# Reshaping a minibinder against a DUF4440 protein

The starting design is a helical minibinder of 63 residues. Its first two helices lie against a DUF4440 domain-containing protein from the Bacteroidota/Chlorobiota group, covering a target helix and the neighbouring strands and loops.

Target sequence: MRQLSTIILLTVISQIKSYSQSHKQMEQAIRETVIKIEQAAAERNNNLLNSLLHEDYRVIANRFKGSNEVTIISKGNYLVMMKNGKIGGTKYSIEFNQINITSHTAIVDLTYKSESEPDMHKYLVLIQNEENSWEVISDIPLVLE

Starting binder: PPMTRQEVVEEYLREKAREAKEAGSEGERERIVREAVGLLAALQRFFGDDTEEDLELFRRLLE

This is the structural model for those sequences.
């Protein structure tokens, strides 16, 4: 019985350390996923993109590139535009402006920066799947005024 | 040798037309058609592509 209280205390200490490390690990995993997506897009690596994007991934662009409309680009269409060379191929550095995590959902406010192309400010929405990997489910380009 | 940009779009449209013809419901066929037209609209809207021939090809493939 005296050994039971020691085991309970050590278990509680382990759990506290696990929760603290879990949050740091989640943020790091999200950063790594975003970095991999940028790299895959720069290389037009559609196989890697396909694994990092949720099957229901959408680009949601409101009044983007002079349009007066909302445009929604499916995952399949995004990958076709990547394959046909209309998007991707530019290497960006990533400025992480803010990362907000709520349970199994995250939103990342970021700016892609390039010397050769205009900056791209956008939100990424990520979800944690049943295997605890992070996938991007939405890309929301922000029109700067 | 890598496919040209136009060959990529045409291969995609042929595949989508085949999927639409094989769809198990009218709702699924409509979804597939809207997705394919959505690509052409995005190409025209964001990049200024002339998609009239692609749209006509897709219509013929669906017939």

On binder helix 1, R5, V8, E11 and Y12 face the target from N77 to K86. Helix 2 sets L39, L43, F46 and F47 against a largely nonpolar patch that includes target F64, I73, V80, M81 and I87. At the edges, binder E11, R45 and D49 form salt bridges with target K83, E69 and K86, respectively.

All structures and binding effects here are computed, and only experiments could confirm them. Each mutant is made from the running best and compared with it.

## R5E

What happens when the charge at position 5 of helix 1 is reversed?

Prediction: A gain in modelled binding, and R5E is carried forward. The arginine hydrogen-bonds to the backbone of target N84 and G85, but sits near the positive K86. Glutamate gives up those bonds, stays against N84 and forms a salt bridge with K86. Turning repulsion into attraction probably outweighs the lost bonds.

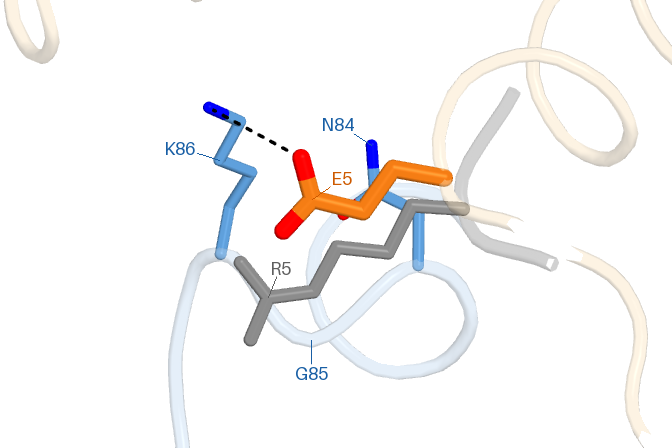
R5E beside target N84, G85 and K86, with the old side chain gray, the new one orange and target residues blue. In every panel, a dashed line is a polar contact in that particular model; the text counts only contacts that most of the models share.

## L43E/F46I/F47D

How does helix 2 fare with acids at 43 and 47 and isoleucine at 46?

Prediction: A loss is expected. Binder E43 hydrogen-bonds to target N84, and D47 pairs with K86, but the F47 ring's contacts with M81 and I87 go. Binder I46 leaves target A61, F64, T71 and I73 for M81 and a backbone hydrogen bond with K65. The new polar bonds may not repay the lost nonpolar contact, though no single mutation can be blamed.

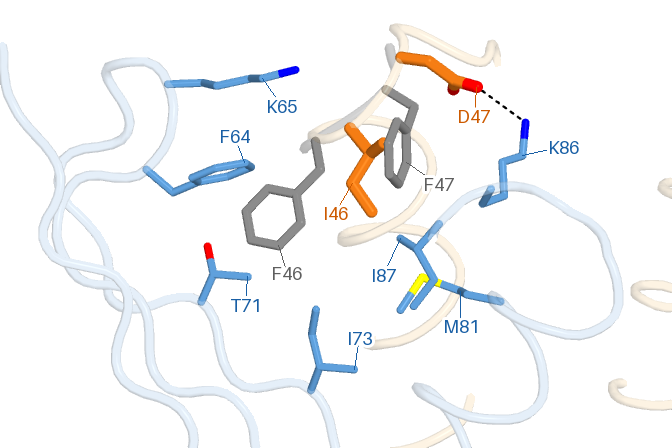
F46I and F47D among target F64, K65, I73, M81, K86 and I87.

## A42P/F46A/D49V

What follows from proline at 42, alanine at 46 and valine at loop position 49?

Prediction: A large loss, with no reliable bound arrangement. In the running best, binder A42 touches target I73, F46 covers the patch around F64, and D49 pairs with K86. Proline may distort helix 2 while the other mutations remove a ring and a charge, but their effects cannot be separated.

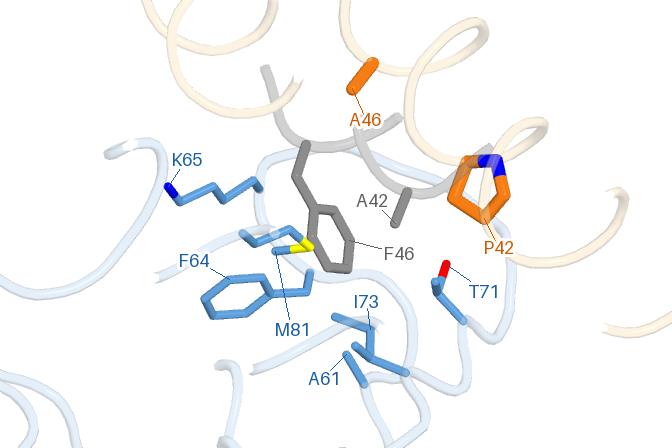
F46A and A42P overlaid on the earlier design's pose, near target F64, T71 and I73.

## V8E

Does a glutamate at position 8 suit the nearby target lysines?

Prediction: The computed loss is large. Valine rests against target K83 and N84. Glutamate retains only N84 and forms no salt bridge, while binder R45 loses its hydrogen bond to target T71. An unpaired charge probably pays a price for shedding water here.

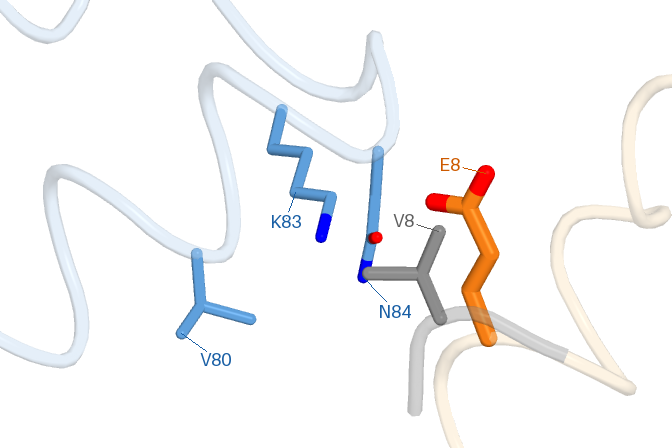
V8E beside target V80, K83 and N84.

## V8Q

What about neutral glutamine in the same place?

Prediction: This is also a predicted loss, though a smaller one. Contact with target K83 again disappears, as does the bond from binder R45 to T71, and binder L43 replaces F47 against target M81. Charge thus seems only part of the problem: position 8 appears to prefer a nonpolar side chain.

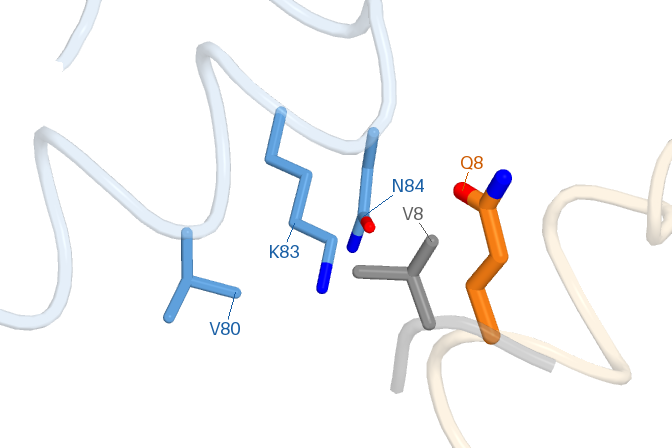
V8Q beside target V80, K83 and N84.

## F46L

What if leucine replaces the ring at position 46 of helix 2?

Prediction: A gain is computed, making R5E/F46L the running best. Phenylalanine touches target A61, F64, T71 and I73, whereas leucine keeps only T71, and binder R45 loses its hydrogen bond to that residue. These contacts do not explain the gain. Leucine's greater preference for helices is one possible contribution.

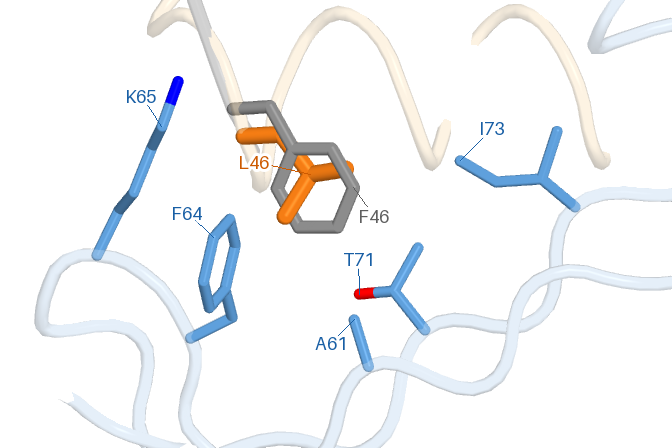
F46L among target A61, F64, K65, T71 and I73.

## V9L/Y12L/L46H

How do leucines at 9 and 12 combine with histidine at 46?

Prediction: They bring a large predicted loss, and the binder cannot be placed with confidence. Beforehand, binder V9 only grazes target N84, Y12 hydrogen-bonds to N77 and leans on V80, and L46 touches T71. Losing the tyrosine hydroxyl or making position 46 more polar could each be costly.

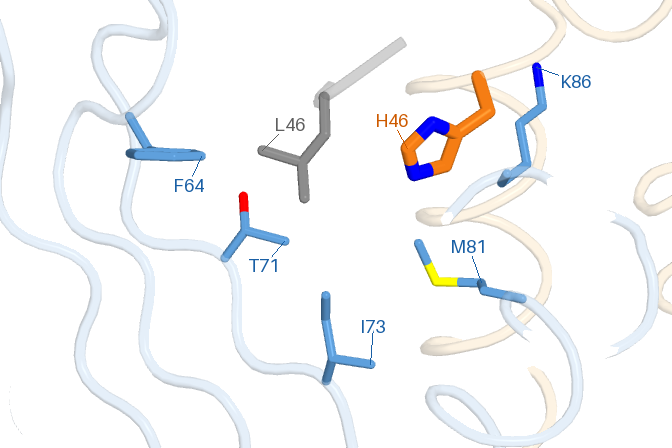
L46H overlaid on the earlier design's pose, near target F64, T71 and I73.

## F47L

What does the phenylalanine-to-leucine swap do at position 47?

Prediction: Modelled binding suffers a large loss. Leucine still touches target M81 and K86, and binder L46 gains I73. However, helix 1 loosens: E5 loses contact with target N84, and both V8 and E11 lose K83. The ring may help hold the whole binder at a favorable angle.

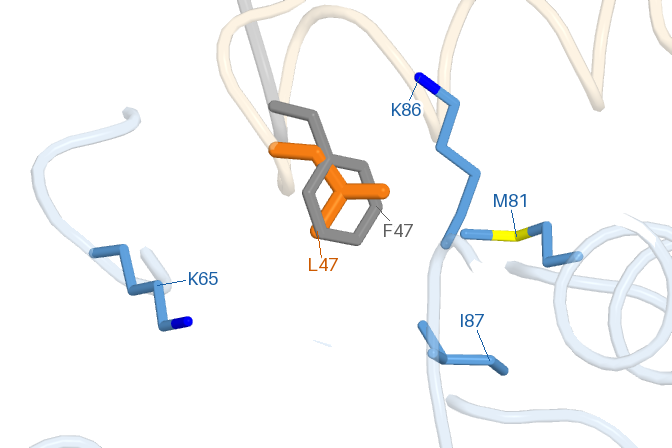
F47L beside target K65, M81, K86 and I87.

## V9I/E35R/A42E

What comes of enlarging residue 9, reversing the charge at 35 and adding an acid at 42?

Prediction: The combination gives a predicted loss. Binder I9 settles against target N84, and E42 hydrogen-bonds to N77 in place of alanine's contact with I73. But R35 drops the glutamate's bonds to target S74 and N77, and binder Y12 loses its N77 bond. The new contacts apparently cannot replace that network.

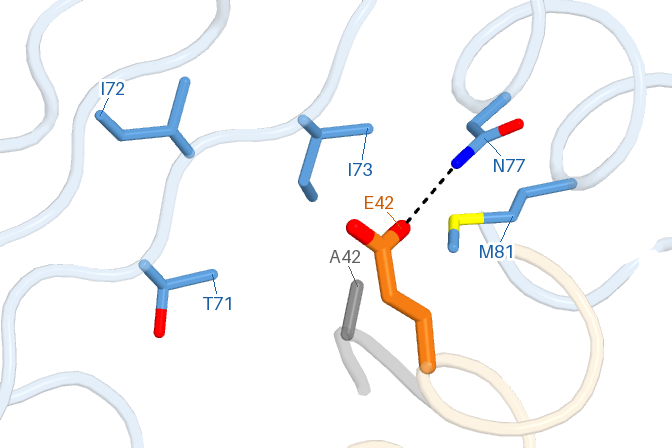
A42E near target I73, N77 and M81.

## R45Y

Can tyrosine stand in for arginine at position 45 of helix 2?

Prediction: A large loss is expected. Arginine forms a salt bridge with target E69 and a hydrogen bond to the V70 backbone. Tyrosine merely brushes S67 and T71. This edge of the site seems to call for a long, positively charged side chain.

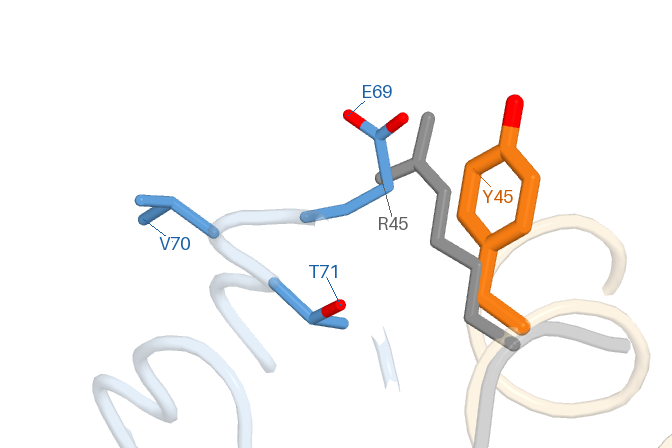
R45Y beside target E69, V70 and T71.

## E35S

What happens when the glutamate at 35 shrinks to serine?

Prediction: The result is a computed loss. The binder's backbone hydrogen bond to target N77 survives, but the side-chain bond to S74 goes, and binder R45 lies less closely against target E69. Serine is probably too short to reach S74.

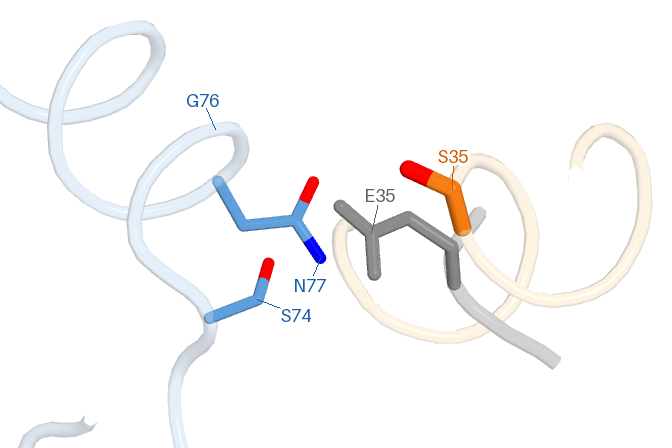
E35S beside target S74, G76 and N77.

## Y12I/A42N/L46M

How does the interface respond to isoleucine at 12, asparagine at 42 and methionine at 46?

Prediction: It shows a large predicted loss. Binder N42 bonds to the backbone of target I72, and M46 spreads over F64, T71 and I73. Meanwhile, I12 keeps target V80 but cannot hydrogen-bond to N77, and binder E11 and L39 lose K83 and M81, respectively. Added contact with the strands may come at the expense of the target helix.

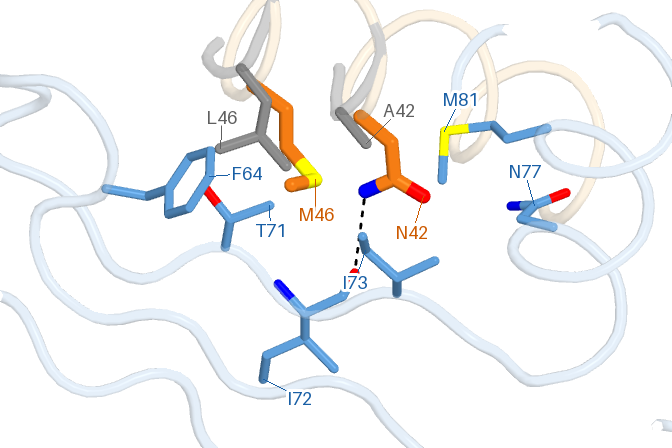
L46M and A42N among target F64, T71, I72, I73 and M81.

## V8I

Does one extra carbon at position 8 matter?

Prediction: Expected binding is essentially unchanged, and valine stays. Isoleucine preserves the contacts with target K83 and N84, although binder E11 loses its salt bridge and E35 its bond to target S74. Beside V8E and V8Q, this suggests a preference for compact, branched hydrocarbons.

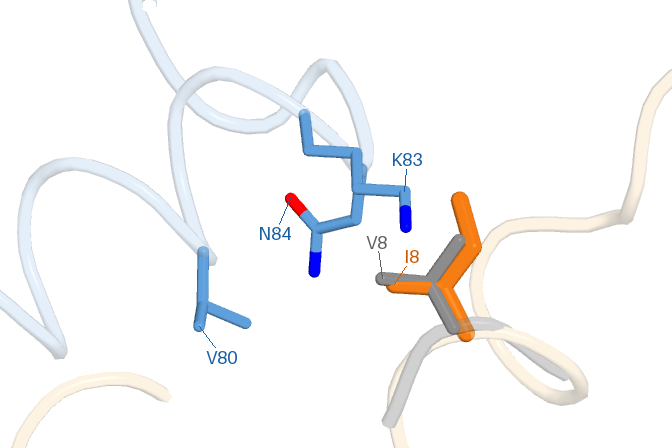
V8I beside target V80, K83 and N84.

## A36P/L39F/L62A

What do proline at 36 and phenylalanine at 39 in helix 2 do alongside alanine at 62 in helix 3?

Prediction: Together they give a predicted gain, and all three join the running best. Binder F39 covers target N77, V80 and M81, as leucine does, while F47 loses M81. Positions 36 and 62 make no lasting target contact before or after. The larger ring may fit the target helix better, but this mutant does not isolate it.

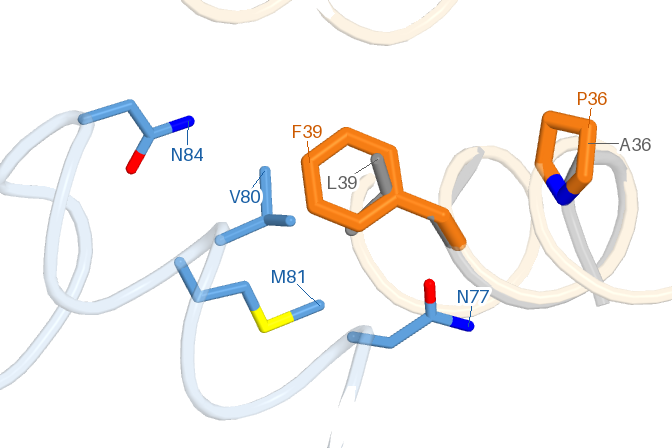
L39F and A36P with target N77, V80, M81 and N84.

## V8W/E35L/R45I

What if positions 8, 35 and 45 all take bulky hydrophobic residues?

Prediction: A large loss is computed. Binder W8 shifts from target K83 toward K86, keeping N84, and L35 retains only the backbone bond to N77. Binder I45 touches target E69 without pairing with its charge, and E11 loses its bridge to K83. Nonpolar bulk seems a poor substitute for these polar links.

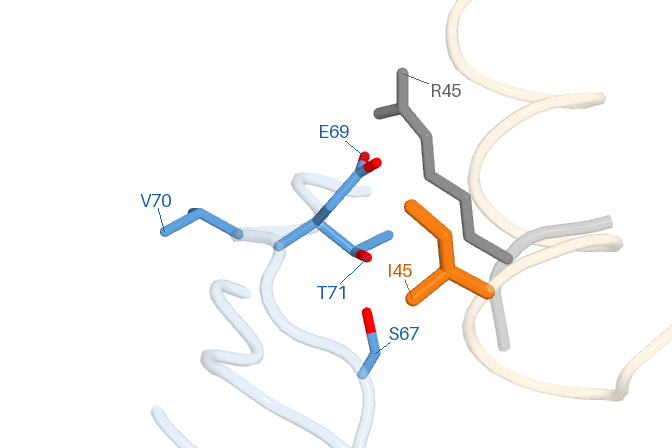
R45I near target S67, E69, V70 and T71.

## F39I

How does isoleucine compare with the ring at 39?

Prediction: It brings a loss in modelled binding. Isoleucine still meets target N77, V80 and M81. Binder A42, R45 and F47 regain contacts with target I73, V70 and M81, respectively, but E11 loses its bridge to K83. A smaller, branched side chain may cover this surface less well.

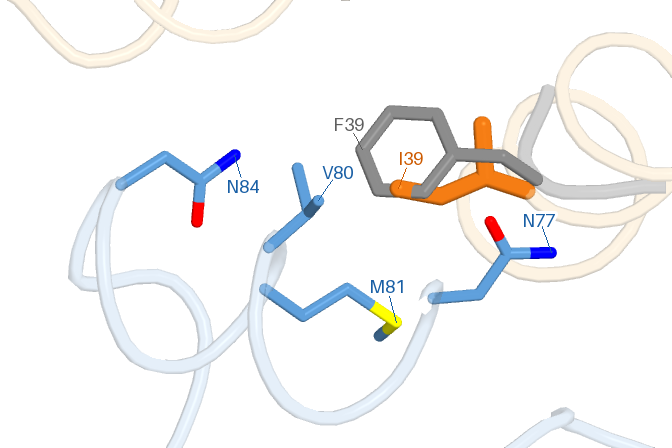
F39I beside target N77, V80, M81 and N84.

## F39M

And what about flexible methionine at 39?

Prediction: Again a loss is expected, so F39 stays. Methionine touches the same target residues and restores the same neighbouring contacts as isoleucine, without breaking binder E11's salt bridge. The contacts alone do not explain the result, but both mutants suggest that the ring's broad, flat shape matters.

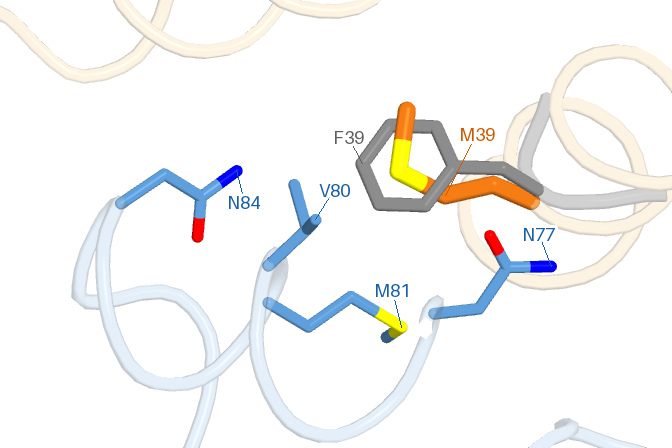
F39M beside target N77, V80, M81 and N84.

## What this target wants

The best design overall is R5E/A36P/L39F/F46L/L62A, a large predicted gain over the start, with a confidently modelled interface.

Final binder: PPMTEQEVVEEYLREKAREAKEAGSEGERERIVREPVGFLAALQRLFGDDTEEDLELFRRLAE

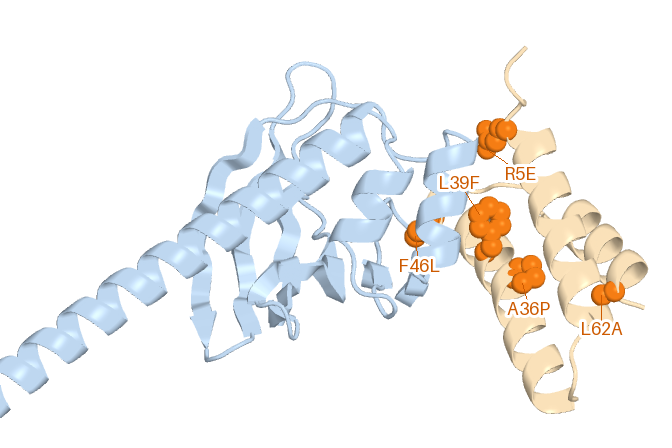
The final complex, with the target pale blue, the binder pale orange and side chains that differ from the start as orange spheres.

The predictions favor a nonpolar centre with specific shapes. Phenylalanine at binder position 39 covers target N77, V80 and M81, and L43 meets M81 and K86. Leucine suits position 46, against target F64 and T71, while 47 prefers phenylalanine, against K86 and I87. Position 8 takes valine or isoleucine beside target K83 and N84.

Around that centre, they favor complementary charges: binder E5 and D49 for target K86, E11 for K83, and R45 for E69. Binder Y12 and E35 supply hydrogen bonds to target N77 and S74. Single mutations support E5, E35 and R45, whereas the roles of E11, Y12, L43 and D49 rest on contacts or combined mutants.

The predictions argue against a positive charge at 5, polar residues at 8, smaller side chains in place of the rings at 39 and 47, and giving up the polar partnerships at 35 and 45.